Q: What is the target, and which site matters?

A: It is a bacterial DUF4258 domain-containing protein. The site includes a strand, the acidic loop following it, and a short helix near the C-terminus. Every structure and binding effect here is computed rather than measured.

Q: The target sequence is: MDRPNRFQLTNHASVVLRERDIPVEWVRRVLARPRIRLPDAEDPDLLHALAPIAEREDRVLRVVYNETIDPWRVVTAYFDRSWRGML

The starting 67-residue minibinder is: RSFTAREARRRAFDIQADNFRVVKAQRDSLSRSERRHILEVFKEVARRYPGPEMEALVQLLERELFQ

Structure prediction before any mutation:
């Protein structure tokens, strides 16, 4: 049986999600089925999960998270313009 | 937990190999501009995590997208 995909938000991520009107459900969706995952440029513990969000005209939501700990830890999330229309 | 430099390179390669498979499956639905952007992203990761396997993966992706 595979390890469950449970996650917690950092305090910063919680603030960011509220400020940007990003439901936690979209973060869960992206982490469950990312279209692409990228290593973080500075911190090797961090990954970026990217997927389009149909409710926002297929804009690409980027979720930055740490999967080296259990539960996973979401650090931030934002819509990434450089990926618009590509996923 | 932290990764050693060697572990981080291996992990980065495994991630990019998985990404290559997804991009290849979607190739025909990608515009030329999208293909260029994806290749630049792979090149950026390869600069951060260099190695012969990573370099070969980037070359293979370039052939797949632009041949």
């Amino acid at each position: 049986m595979d390890r469950p995909n449970r996650f917690q938000l950092t305090n910063h991520a919680s603030v960011v999600l509220r400020e940007r009107d990003i439901p936690v459900e979209w973060v869960r969706r992206v982490l469950a089925r990312p279209r692409i995952r990228l290593p973080d440029a500075e911190d090797p513990d961090l990954l970026h999960a990217l997927a389009p969000i149909a409710e926002r005209e297929d804009r690409v939501l980027r979720v930055v998270y740490n999967e080296t700990i259990d539960p996973w830890r979401v650090v931030t999330a934002y819509f990434d313009r450089s990926w618009r229309g590509m996923l | 937990r932290s990764f050693t430099a060697r572990e981080a390179r291996r992990r980065a390669f495994d991630i990019q190999a998985d990404n290559f498979r997804v991009v290849k499956a979607q190739r025909d639905s990608l515009s030329r501009s999208e293909r260029r952007h994806i290749l630049e992203v792979f090149k950026e990761v390869a600069r951060r995590y260099p190695g012969p396997e990573m370099e070969a993966l980037v070359q293979l992706l370039e052939r797949e997208l632009f041949q």

Each trial alters the baseline, meaning the best binder so far. True or false: replacing binder Ile15 with Trp is predicted to loosen binding.

A: True, predicted binding weakens. The replacement puts a bulky aromatic ring on helix 1, but neither design has a reliable placement on the target, so contacts cannot explain the loss.

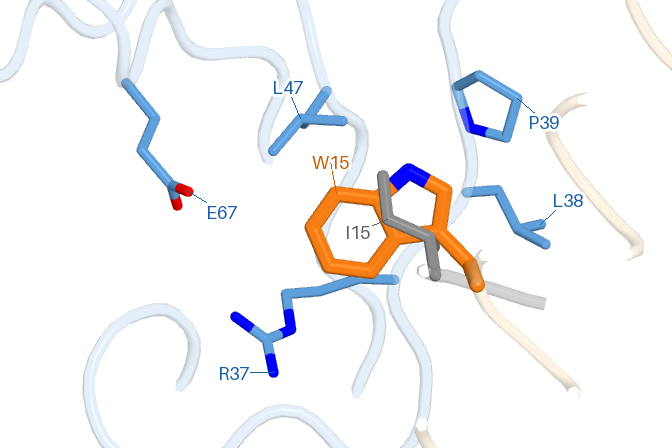
Ile15 to Trp near target Arg37, Leu38, Pro39 and Leu47, with the old side chain gray, the new one orange and target residues blue. Dashes in these pictures mark polar contacts in a single prediction; the text follows the consensus of the predictions, so the two can differ.

Q: Is it true that Asn19 to Glu with His37 to Thr would leave predicted binding unaffected?

A: No, it is predicted to drop. Helix 1 gains a negative charge and helix 2 loses a ring, and the binder's position remains uncertain.

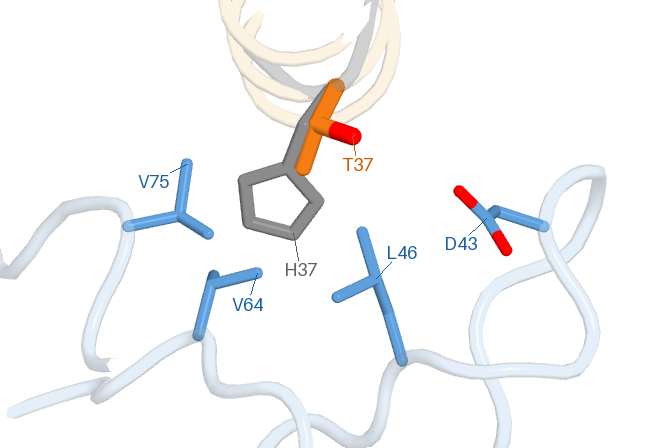
His37 to Thr near target Asp43, Leu46 and Val64, with the old binder overlaid on the new pose.

Q: Would one anticipate poorer predicted binding from Asn19 to Asp, Leu30 to Glu and Val45 to Thr?

A: Yes, weaker binding is predicted. Helix 1 and the following loop gain acids, and helix 2 gains a hydroxyl. There is no dependable interface to interpret.

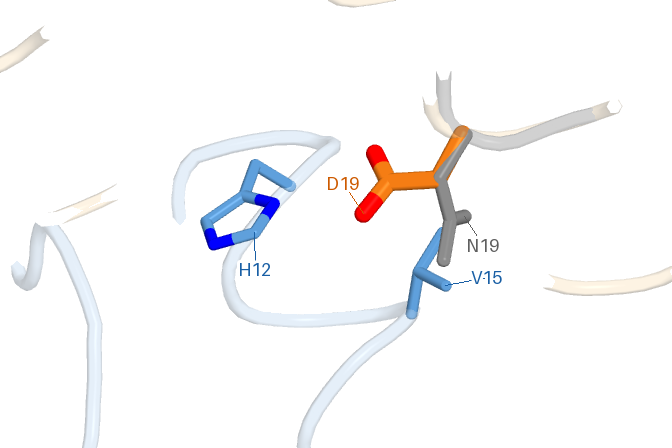
Asn19 to Asp near target His12 and Val15, with the old binder overlaid on the new pose.

Q: Does Ser2 to Asp with Arg11 to Gln help or hurt?

A: It hurts predicted binding. These replacements, in the opening loop and helix 1, both make the binder less positive. Docking stays unresolved.

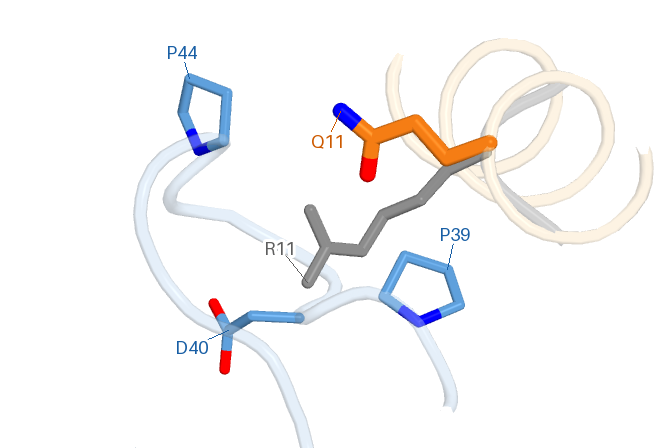
Arg11 to Gln near target Pro39, Asp40 and Pro44, with the binders superimposed.

Q: Does Leu30 to Tyr with Val41 to Gly do anything at all?

A: Yes, it weakens modelled binding. The loop gains an aromatic ring, and glycine may destabilize helix 2, but no trustworthy contacts support an explanation.

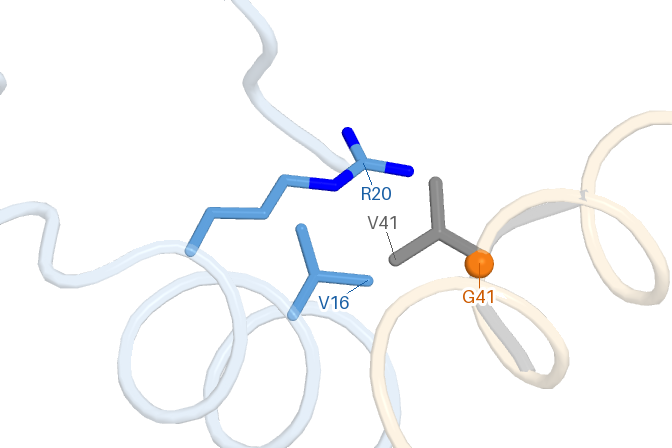
Val41 to Gly near target Val16 and Arg20, with the binders superimposed.

Q: Would you expect Ile15 to Glu with Arg48 to Lys to help the binder engage?

A: No, it is expected to hinder engagement. Helix 1 trades a hydrophobic side chain for an acid, while helix 2 keeps its charge. Placement is still unclear.

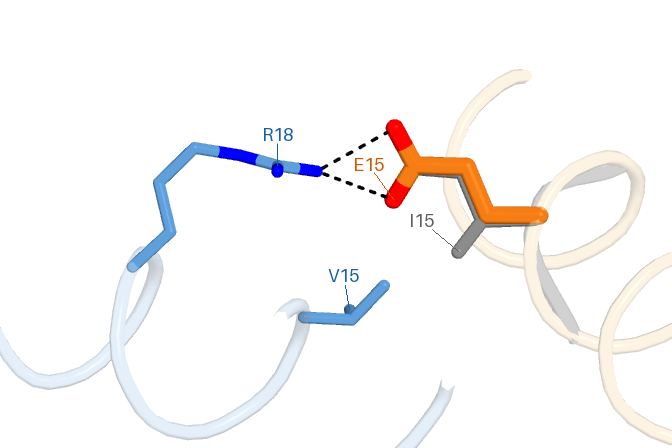
Ile15 to Glu near target Val15 and Arg18, with the binders superimposed.

Q: True or false: Ser2 to Met with Arg11 to Tyr lowers predicted affinity.

A: True, predicted affinity falls. The opening loop and helix 1 become more hydrophobic without producing a convincing complex.

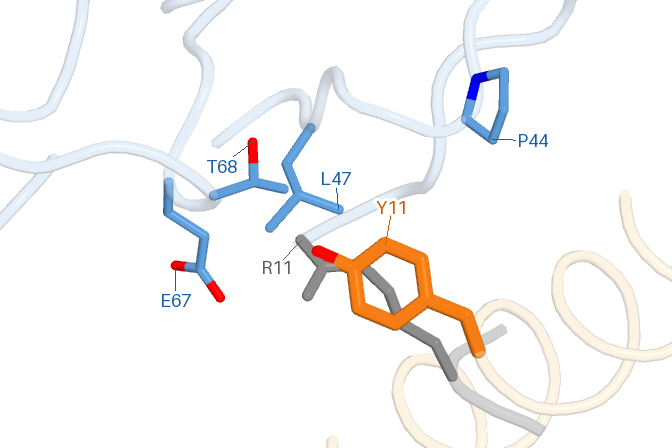
Arg11 to Tyr near target Pro44, Leu47, Glu67 and Thr68.

Q: Is it true that Asn19 to Gln with His37 to Met would make no difference?

A: No, computed binding drops. A longer amide on helix 1 and a flexible hydrophobic chain on helix 2 leave docking uncertain. The starting design remains the baseline.

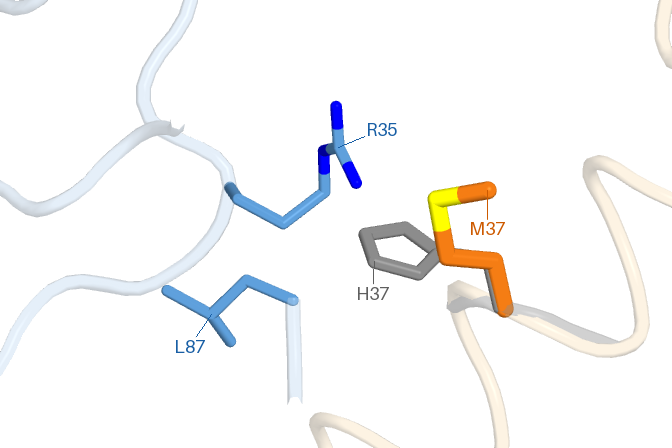
His37 to Met near target Arg35 and Leu87, with the binders superimposed.

Q: Would one anticipate poorer predicted binding from His37 to Phe?

A: No, better binding is predicted, and this becomes the baseline. The binder now has a credible placement, with Phe37 on helix 2 resting against target Ser82, Trp83 and Met86. A nonpolar ring plausibly suits that tryptophan and methionine better than polar histidine does.

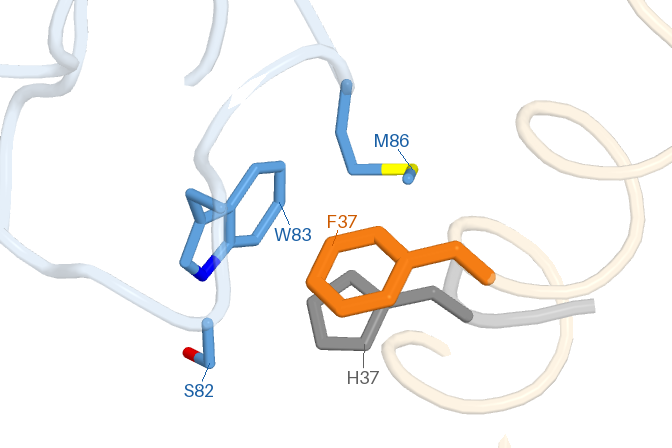
His37 to Phe near target Ser82, Trp83 and Met86.

Q: Does Gly51 to Ser with Pro52 to Ala help or hurt?

A: It helps in the prediction, and both are kept. These positions, where a loop enters helix 3, have no persistent target contact before or after. Binder Ile15 even loses its packing with target Leu47, and binder Asp18 its salt bridge to target Arg37, so the contacts leave the gain unexplained.

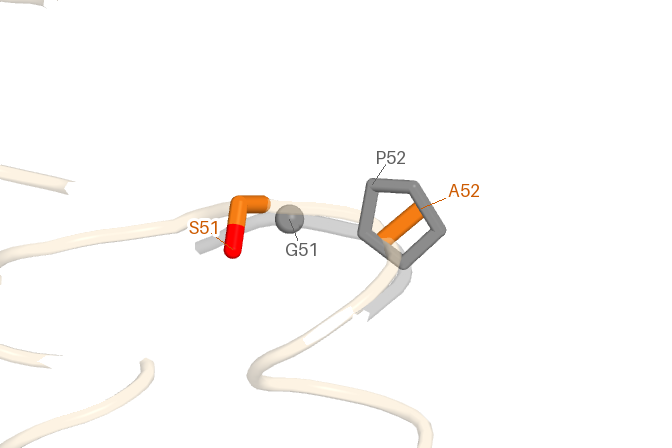
Gly51 to Ser and Pro52 to Ala, with no target residue close enough to draw.

Q: Does Val22 to Ala with Leu60 to Gln do anything to binding?

A: Yes, it strengthens predicted binding, and both carry forward. They reduce hydrophobic bulk on helices 1 and 3. Neither position consistently touches the target in either design, so any effect is presumably indirect.

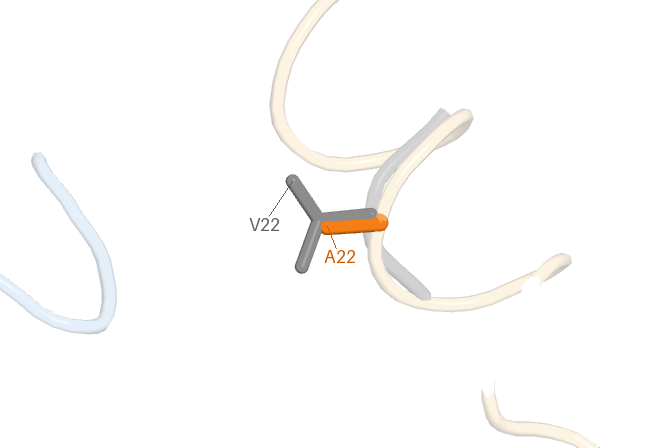
Val22 to Ala, with no target residue close enough to draw.

Q: Would you expect Glu34 to Asp with Phe37 to Leu to aid engagement?

A: No, it is expected to hinder it greatly. Both helix 2 positions still meet target Met86, but Leu37 lacks the ring's contacts with target Ser82 and Trp83. A new hydrogen bond from binder Arg11 to the backbone of target Pro44 does not compensate. Losing the ring is a likely cause, though the replacements are not separated.

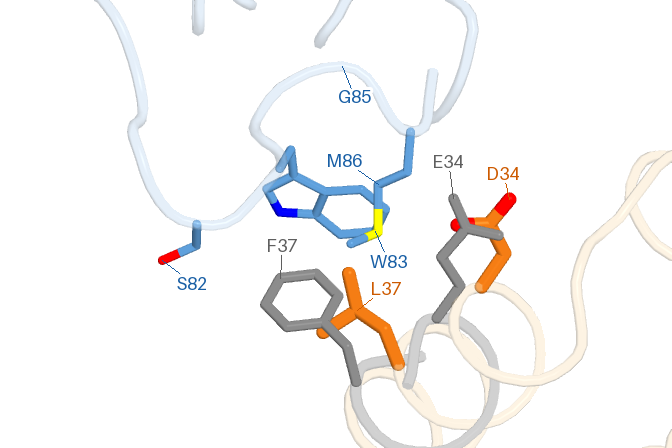
Phe37 to Leu and Glu34 to Asp near target Ser82, Trp83 and Met86.

Q: True or false: Ser2 to Asn with Ile15 to Glu loosens predicted binding.

A: True, by a wide margin. In the baseline, Ser2 grazes target Asp45 and Ile15 lies against target Pro39; the variant has no reliable placement. A charge beside that nonpolar proline may be costly, although Asn2 could contribute.

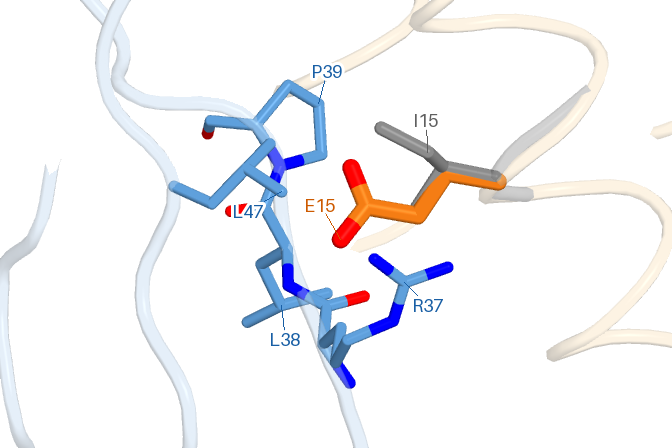
Ile15 to Glu near target Leu38, Pro39 and Leu47, with the variant overlaid on the earlier pose.

Q: Is it true that Asn19 to Ala with Phe37 to His would leave binding unaffected?

A: No, predicted binding drops sharply, and the binder docks differently. Asn19 touches target Ile36 and hydrogen-bonds to the backbone of target Arg37, whereas Ala19 meets target Val15. Binder position 37 leaves the patch around target Trp83, its histidine instead hydrogen-bonding to target Asp40 and touching target Val64. This fits Phe37 acting as an anchor.

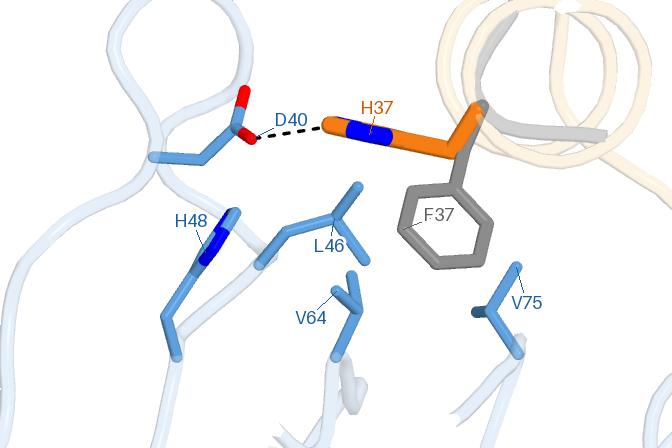
Phe37 to His near target Asp40, Leu46 and Val64, with the old binder overlaid on the new pose.

Q: Would one anticipate poorer predicted binding from Gln16 to Asn?

A: Yes, much weaker binding is predicted. Gln16 on helix 1 only brushes target Arg37, Leu38 and Pro39, yet shortening it by one carbon leaves docking uncertain. Reach may matter, but such light contacts hardly explain so large a loss.

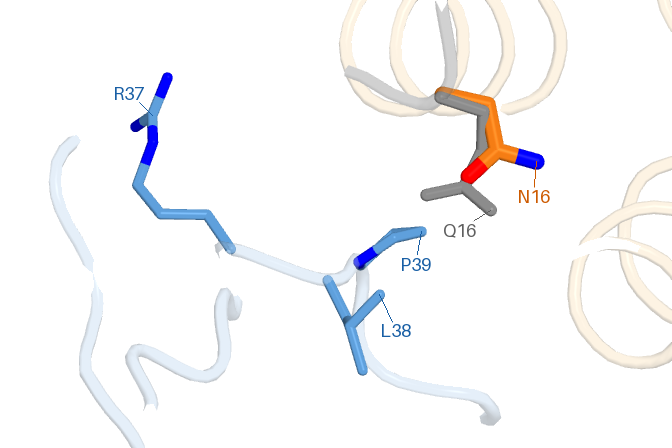
Gln16 to Asn near target Arg37, Leu38 and Pro39.

Q: Do Asn19 to Ala, Ser33 to Glu and Lys43 to Arg together help or hurt?

A: They help predicted binding greatly, and all join the baseline. Ala19 keeps the contact with target Ile36 but gives up the backbone hydrogen bond. Positions 33 and 43 on helix 2 make no lasting target contact before or after. Elsewhere, binder Ser2 gains a hydrogen bond to target Asp45 and contact with target Thr68, while binder Ile15 reaches target Leu38. Smaller alanine may let helix 1 settle better, but no single replacement can take the credit.

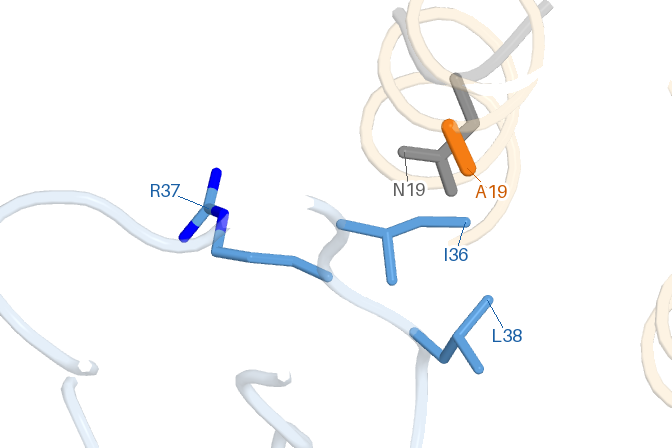
Asn19 to Ala near target Ile36, Arg37 and Leu38.

Q: Does Ala12 to Ile do anything at all?

A: Yes, it severely weakens modelled binding. This helix 1 position still touches target Pro39, but binder Ser2 loses target Asp45 and Thr68, and binder Phe3 loses target Pro44. The branched side chain probably wedges the opening loop away.

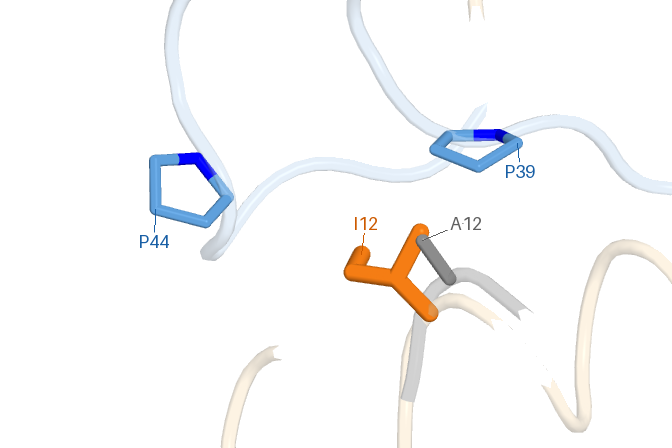
Ala12 to Ile near target Pro39 and Pro44.

Q: Would you expect Arg1 to Lys to help the binder engage?

A: No, predicted engagement is about the same, so the baseline stays. Arg1 in the opening loop forms a salt bridge with target Asp45, while lysine finds no regular partner. That bridge seems dispensable.

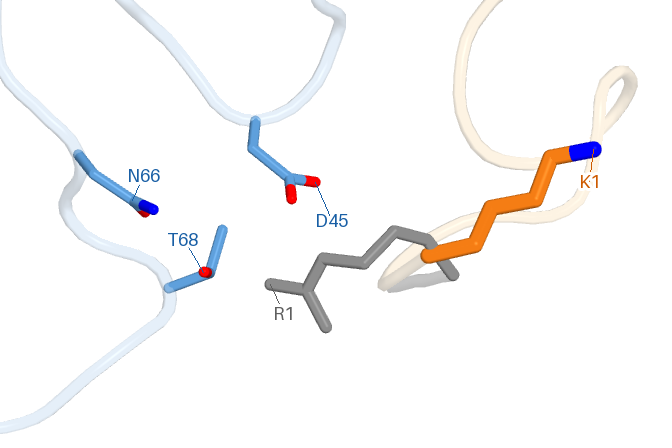
Arg1 to Lys near target Asp45, Asn66 and Thr68.

Q: True or false: Arg1 to Met with Leu30 to Phe lowers predicted affinity.

A: False; predicted affinity is roughly equal, and neither is kept. The salt bridge to target Asp45 disappears again, while either hydrophobic side chain at loop position 30 rests against target Met86.

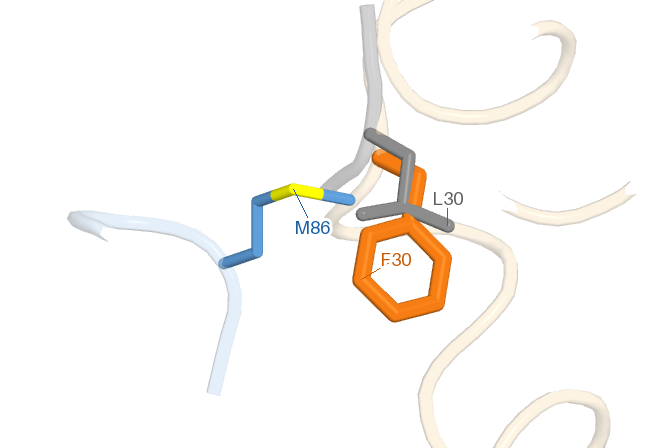
Leu30 to Phe near target Met86.

Q: Which design is best overall?

A: The one combining Asn19 to Ala, Val22 to Ala, Ser33 to Glu, His37 to Phe, Lys43 to Arg, Gly51 to Ser, Pro52 to Ala and Leu60 to Gln. It is predicted to bind far better than the start, through a confidently modelled interface.

Its sequence is: RSFTAREARRRAFDIQADAFRAVKAQRDSLSREERRFILEVFREVARRYPSAEMEALVQQLERELFQ

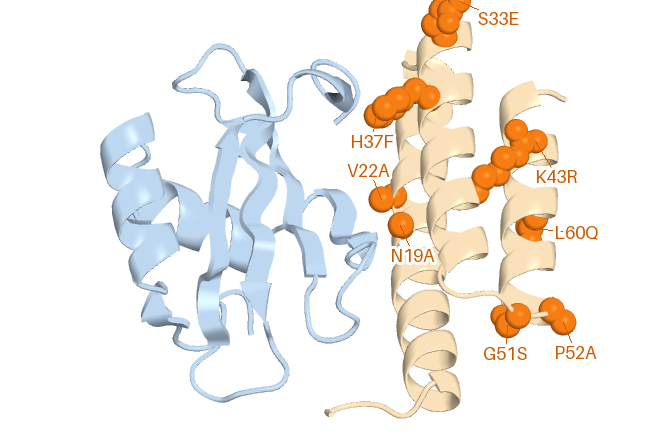
The whole final complex, with the target pale blue, the binder pale orange and side chains that differ from the start as orange spheres.

Q: What does this target want from a binder?

A: The predictions favor covering two largely nonpolar patches. Around target Trp83 and Met86, they favor phenylalanine at binder position 37, with binder Leu30, Glu34, Ile38 and Val41 packed nearby. Along target Ile36 through Pro39, they favor a close-fitting helix 1 with small Ala12, hydrophobic Ile15 and the longer amide of Gln16. Ala19 also fits, though its benefit appears only in combination.

Polar contacts line the edges: binder Ser2 hydrogen-bonds to target Asp45, binder Arg11 pairs with target Glu67, and binder Arg48 and Tyr49 hydrogen-bond to the backbone of the target's acidic loop. Their individual worth is untested. Binder position 1 appears tolerant, and replacements outside the interface can also improve predicted binding.

The predictions argue against adding bulk at binder position 12 or shortening Gln16. With less certainty, since other replacements accompany them, they also disfavor an acid at position 15 and leucine or histidine in place of Phe37.